# Mutations in a nanobody designed against a HicB-like antitoxin

The target was a Chloroflexota protein containing a HicB-like antitoxin domain.

Target sequence: MKYTIIIEKGRESGYVAYAPALKGCVSQGKTKTEALKNIKEAMEAYIEALLEDGLPVPTDVGKDTVELEVAAK

Starting nanobody (VHH), numbered sequentially along the chain: EVQLLESGGGEVQPGGSLRLSCAASGFTFSSYAMSWYRQAPGKQREWVSTISSDGSTYYAESVKGRFTISRDNAKNTLYLQMSSLRAEDTAVYYCAKARSPALYFSPNPIVYGYWGQGTLVTVKP

This is the structural model for those sequences.
Amino acid sequence: MKYTIIIEKGRESGYVAYAPALKGCVSQGKTKTEALKNIKEAMEAYIEALLEDGLPVPTDVGKDTVELEVAAK
Amino acid sequence: EVQLLESGGGEVQPGGSLRLSCAASGFTFSSYAMSWYRQAPGKQREWVSTISSDGSTYYAESVKGRFTISRDNAKNTLYLQMSSLRAEDTAVYYCAKARSPALYFSPNPIVYGYWGQGTLVTVKP
């Protein structure tokens, strides 16, 4: 199962990663690679918790991302 | 085994202050994000605040500027300093431990696998 991940610079240093489809699933790392490793582990724990509670698992199925250029003044 | 024990609740006048504590045992406290939740009578459990393993803090809009979350990793204790208390802050307050050390921050209760029994805070009308 695949998810879109957003990686941002952290407030002090390092990186924060999160999955938009999994609300509240956030990790960090000192490098982008570490943040990706940690968000994967956090997502697995999140999904396991949803399954244990009998809740639906959100997915990115049927979702696309696109870039649009807009004029800004 | 994981144990979370809240204390410090009680009755206060509006505008008063309280400090809640959560004594934690059975896990490596410093590695996990910890949260406070509250539940008023007849309402759903509401996220109050989170402190991540690196000490970064997050607050619900309703408590920003009035509540301060902190942790003492040497004592395995989570704190919530509450000030400028209002009647709507009346609730049972719960300490919650994240399921995984990879979970840095979440207001979503699904990510918390262990909960204390709660401590009652009553702000008189």

All structures and binding outcomes described here were predicted by computation, and none was measured experimentally.

## 1. Y104->V

The first design replaced Y104 in the binder's CDR3 loop with valine. The tyrosine's contacts were unknown because the starting nanobody could not be placed reliably on the target. The mutant came out behind in the prediction and was dropped. Its placement was also uncertain, leaving no structural explanation.

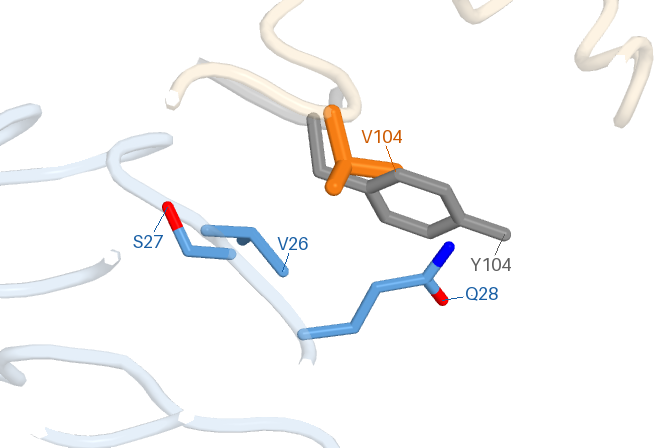
Y104->V near target V26, S27 and Q28, with the old side chain in gray, the new one in orange and target residues in blue. Here and below, any dashes link polar atoms that lie close in one sampled model; the text follows the consensus of the predictions, so the two can differ.

## 2. T57->Y

In the binder's CDR2 loop, T57, whose contacts were likewise unknown, became tyrosine. The design ranked about level with the start, which remained the best design so far. Y57 only grazed target R11, so the ring probably found little to engage.

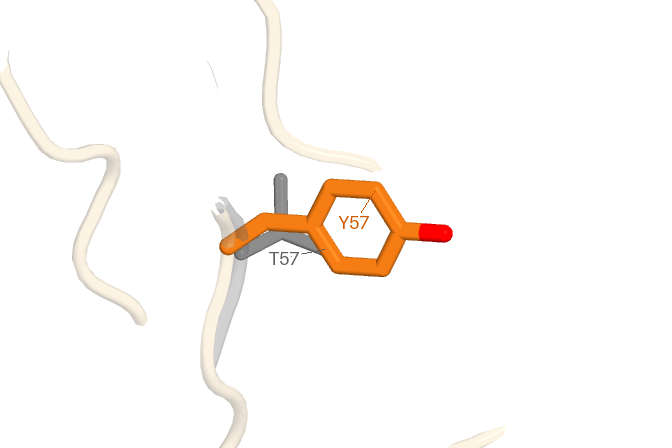
The T57->Y mutation in the binder.

## 3. Y104->I

Binder Y104, still without assignable contacts, was changed to isoleucine. The result was a poorer predicted binder than the start, and tyrosine stayed. No dependable binding geometry emerged to explain the loss.

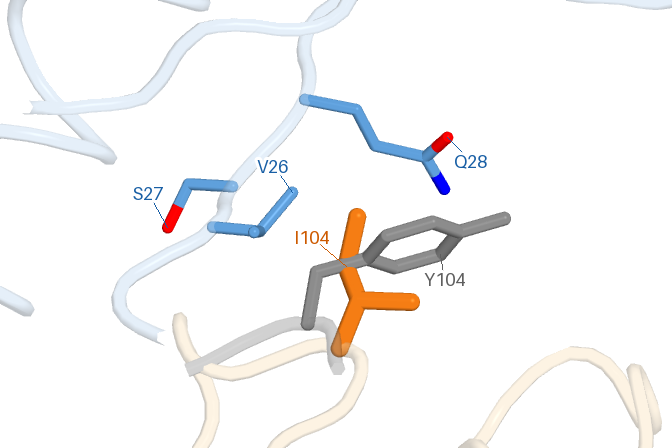
Y104->I beside target V26, S27 and Q28.

## 4. L103->F

Phenylalanine replaced L103 in CDR3, another residue with no established partners. This brought a large predicted gain, and the mutant became the best design so far.

The nanobody now adopted a well-defined position, with F103 resting against target C25 and the helix residues A42, A45 and Y46. The small alanine side chains probably left room for a broad aromatic ring, which could cover this nonpolar patch more fully than leucine and anchor the loop.

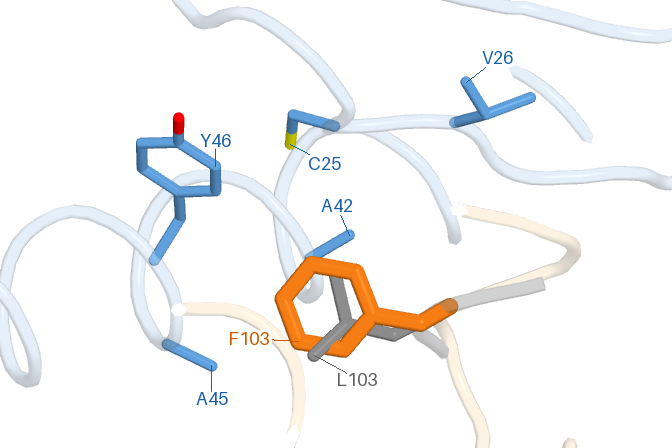
L103->F among target C25, V26, A42, A45 and Y46.

## 5. S106->Y

Binder S106, which lay against target G24 and hydrogen-bonded to its backbone, was mutated to tyrosine. The design ranked far worse than the best design so far and was discarded. It no longer had a reliable placement. Serine holds its hydroxyl close to the main chain, and a bulky ring probably could not fit so near the target backbone.

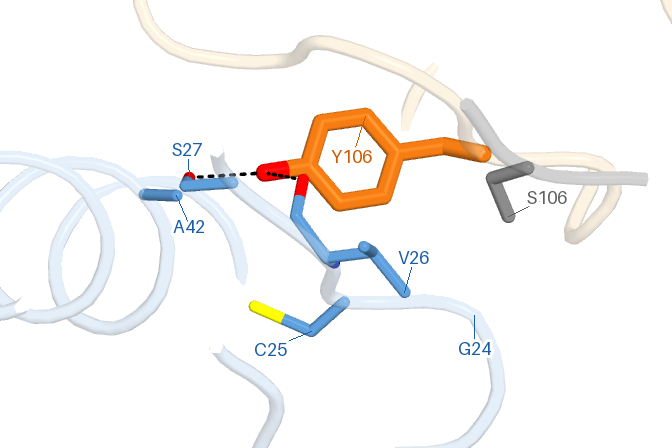
S106->Y with target G24, C25, V26, S27 and A42.

## 6. S100->F

S100 in CDR3, which made only marginal contact with target A45, became phenylalanine. A large predicted loss followed, so serine was retained. The complex could no longer be modelled with confidence. The serine's sparse contacts did not explain this, although the ring may have crowded the helix or distorted the loop.

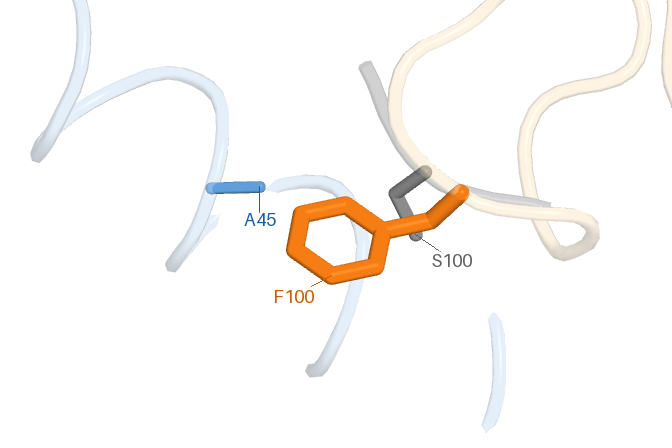
S100->F next to target A45.

## 7. Y104->I

Isoleucine was tried again at binder position 104, now alongside F103. Here Y104 lay across the target strand residues V16, V26, S27 and Q28, and its backbone hydrogen-bonded to that of V26. The mutant was expected to be a much weaker binder and was not kept.

Its position on the target became uncertain. Isoleucine, like the valine tried earlier, branches at the first side-chain carbon, and that bulk may have hindered the close approach of the two backbones.

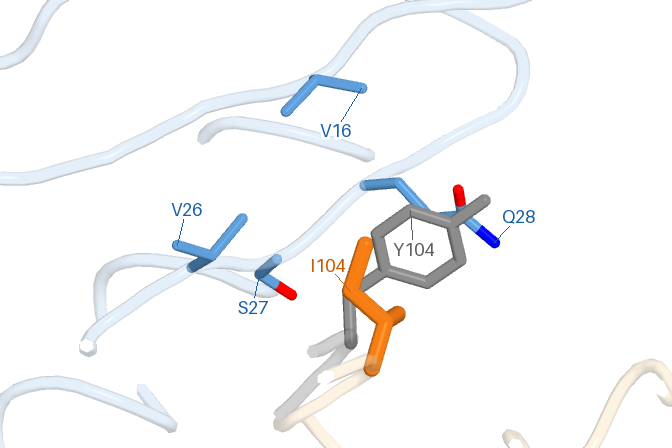
Y104->I with target V16, V26, S27 and Q28.

## 8. N108->E

Glutamate replaced N108 in CDR3, which had hydrogen-bonded to target Y46 and to the backbone of target K23. This design came out ahead in the prediction, and N108->E was carried forward with L103->F.

E108 gave up those hydrogen bonds, settled against target K23 and G24, and formed a salt bridge with K23. Pairing its negative charge with the lysine's positive charge apparently outweighed the neutral bonds that were lost.

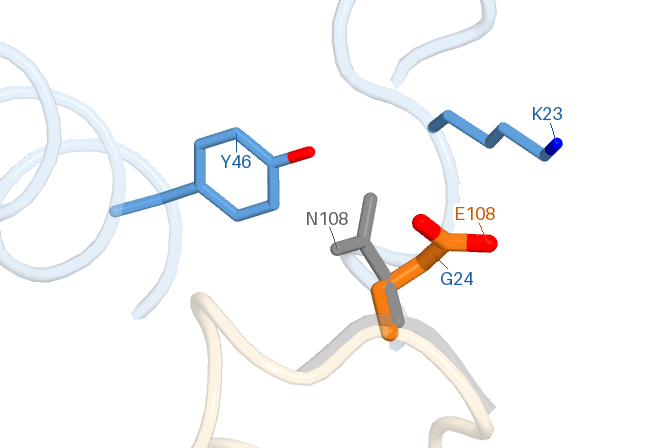
N108->E near target K23, G24 and Y46.

## 9. E108->P

Binder E108, which touched target G24 and formed the salt bridge with K23, was next changed to proline. The design fell far behind in the prediction, and glutamate stayed. No reliable bound arrangement was found. Proline cannot pair with lysine's charge, and its ring may also have forced CDR3 into an unsuitable shape.

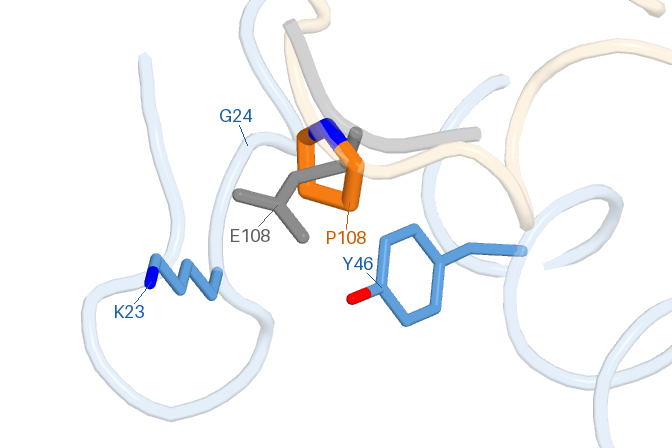
E108->P near target K23, G24 and Y46.

## 10. Y104->S

Serine replaced binder Y104, which in the best design so far contacted target V26, S27 and Q28 and shared a backbone hydrogen bond with V26. The design ranked worse and was set aside.

S104 preserved these contacts, and both it and binder D54 gained hydrogen bonds to target Q28. The added polar bonds apparently did not make up for the smaller surface that serine could bury.

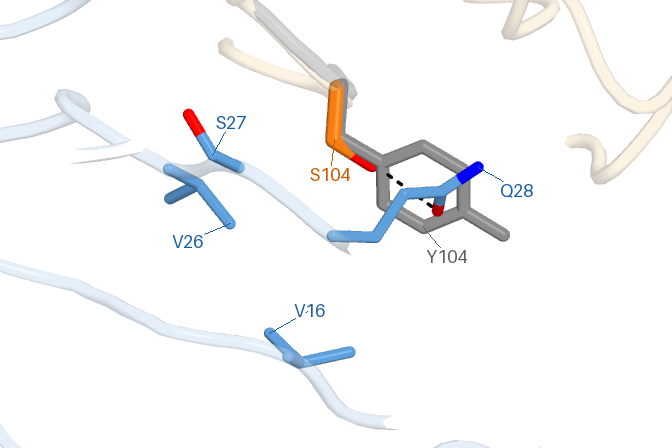
Y104->S beside target V16, V26, S27 and Q28.

## 11. Y104->L

The same binder tyrosine, lying along target V26, S27 and Q28, was changed to leucine. Predicted binding was essentially unchanged, and Y104 was retained.

L104 kept those contacts and the backbone bond and also reached target V16, while binder D54 gained a hydrogen bond to target Q28. An aromatic ring therefore seemed dispensable. Leucine, like tyrosine, supplies nonpolar bulk without branching next to the backbone, which may explain why it fared differently from isoleucine.

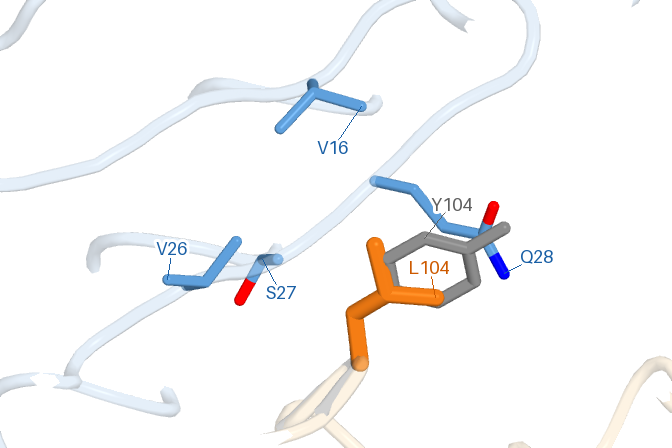
Y104->L beside target V16, V26, S27 and Q28.

## 12. D54->H

D54 in CDR2, only lightly in contact with target Q28, became histidine. There was neither a clear predicted gain nor a loss, and the mutation was not adopted. H54 hydrogen-bonded to Q28, but such a bond may add little when it merely replaces bonds to water.

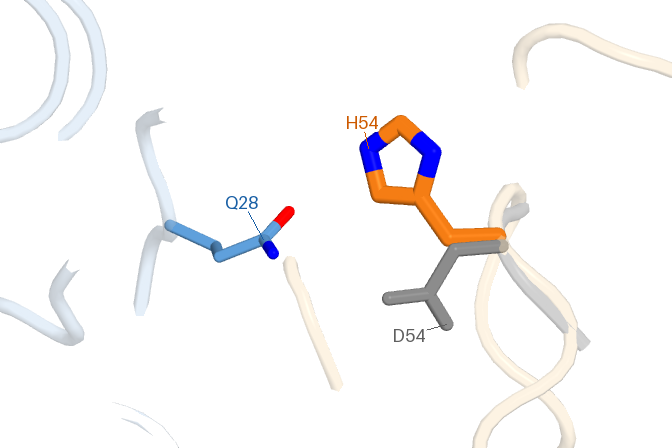
D54->H next to target Q28.

## 13. F103->S

Binder F103, seated against target C25, A42, A45 and Y46, was mutated to serine. This made a far poorer predicted binder, so phenylalanine stayed. S103 merely brushed target V26, S27 and A42. A small polar side chain presumably left the nonpolar patch uncovered, supporting the ring's role as an anchor.

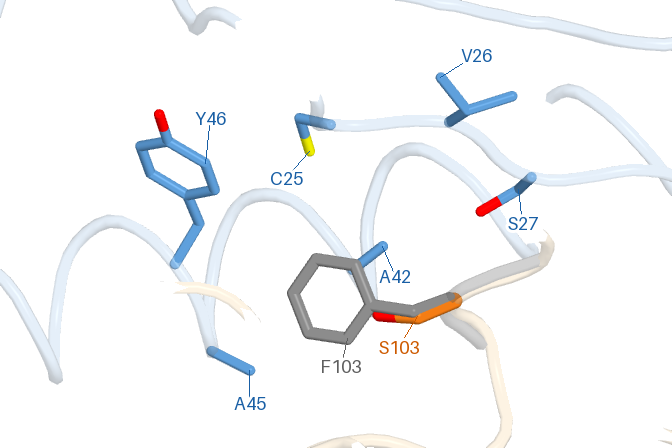
F103->S among target C25, V26, S27, A42, A45 and Y46.

## 14. S56->P

Proline replaced S56 in CDR2, which had only skimmed target R11. The design ranked about the same as the best design so far and was not carried forward. P56 made similarly faint contact with R11, suggesting a peripheral position that tolerated a stiffer backbone without benefiting from it.

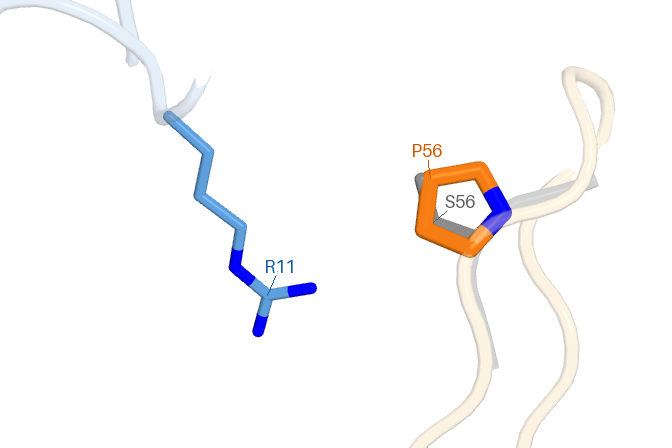
S56->P near target R11.

## 15. F105->W

F105 in CDR3, loosely in touch with target G24 and V26, became tryptophan. The mutant was expected to be a stronger binder and became the best design so far. W105 sat more firmly against V26, probably because its larger ring system reached nonpolar surface that phenylalanine had only approached.

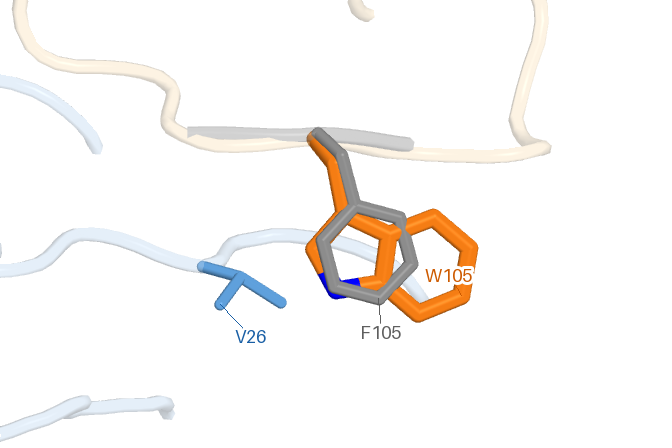
F105->W next to target V26.

## 16. T57->I

Binder T57, whose backbone now hydrogen-bonded to target R11, was changed to isoleucine. The two designs came out roughly even in the prediction, and threonine was kept. I57 lacked the hydrogen bond and made only glancing contact with R11. Together with the earlier tyrosine result, this suggested that the position contributed little.

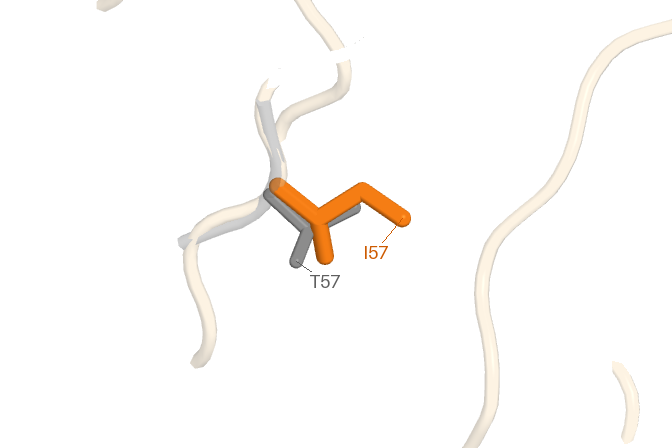
The T57->I mutation in the binder.

## 17. S106->L

Leucine replaced binder S106, which still sat against target G24 and hydrogen-bonded to its backbone. The predicted loss was large, and serine was retained. As with tyrosine here, the nanobody could not be placed with confidence. Both replacements removed the short hydroxyl-bearing side chain and added bulk where there was probably no room.

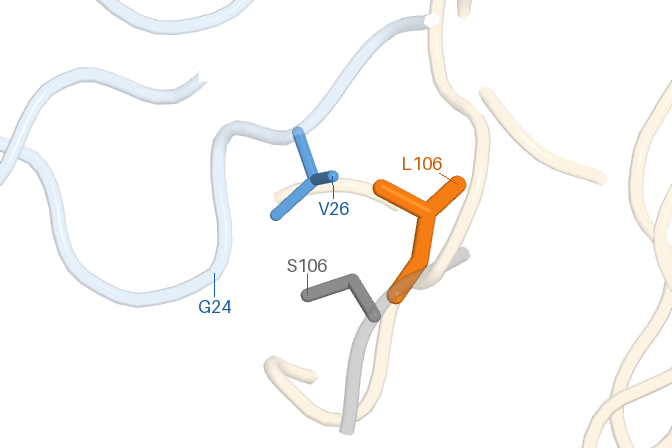
S106->L near target G24 and V26.

## 18. Y104->G

Binder Y104, in contact with target V16, V26, S27 and Q28, was mutated to glycine. The design ranked far worse and was dropped.

G104 kept the backbone hydrogen bond with V26 but lost the side-chain packing, while binder A102 gained a contact with target N38. The backbone bond alone appeared insufficient, and glycine's flexibility may also have loosened the loop.

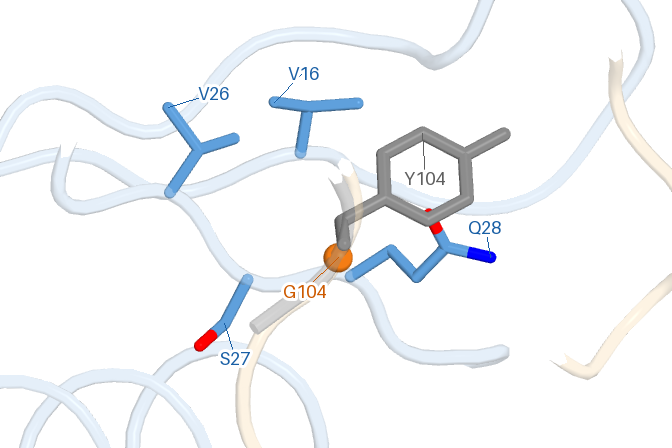
Y104->G beside target V16, V26, S27 and Q28.

## The best design overall

Design 15, carrying L103->F, N108->E and F105->W, was the best overall. It was a far better predicted binder than the starting nanobody, and its interface was modelled with confidence.

Final sequence: EVQLLESGGGEVQPGGSLRLSCAASGFTFSSYAMSWYRQAPGKQREWVSTISSDGSTYYAESVKGRFTISRDNAKNTLYLQMSSLRAEDTAVYYCAKARSPAFYWSPEPIVYGYWGQGTLVTVKP

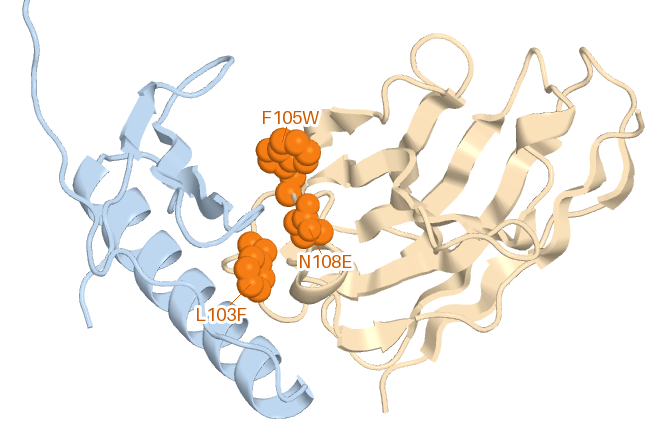
The final complex, with the target in pale blue, the binder in pale orange and side chains that differ from the start as orange spheres.

## What the predictions favored

CDR3 carried most of the interface. The predictions favored an aromatic anchor at binder position 103, where phenylalanine covered target C25, A42, A45 and Y46 and ranked far above leucine or serine. At binder position 104 they favored tyrosine or leucine, lying along the target strand and sharing a backbone hydrogen bond with V26. The preferred neighbors were a large W105 against target V26, a small S106 bonded to the backbone of target G24, and an acidic E108 paired with target K23.

Binder R99, A102, I110 and V111 also contacted the target helix, and binder Y58 rested on target R11, but their preferences were not tested. Mutations at CDR2 positions 54, 56 and 57 made little predicted difference.

The predictions disfavored bulky residues at binder positions 100 and 106, proline at 108, and valine, isoleucine, serine or glycine at 104. Designs with extra hydrogen bonds to target Q28 showed no advantage. The predicted gains appeared to come from fuller nonpolar packing and a complementary charge, with small residues kept where the loop ran close to the target.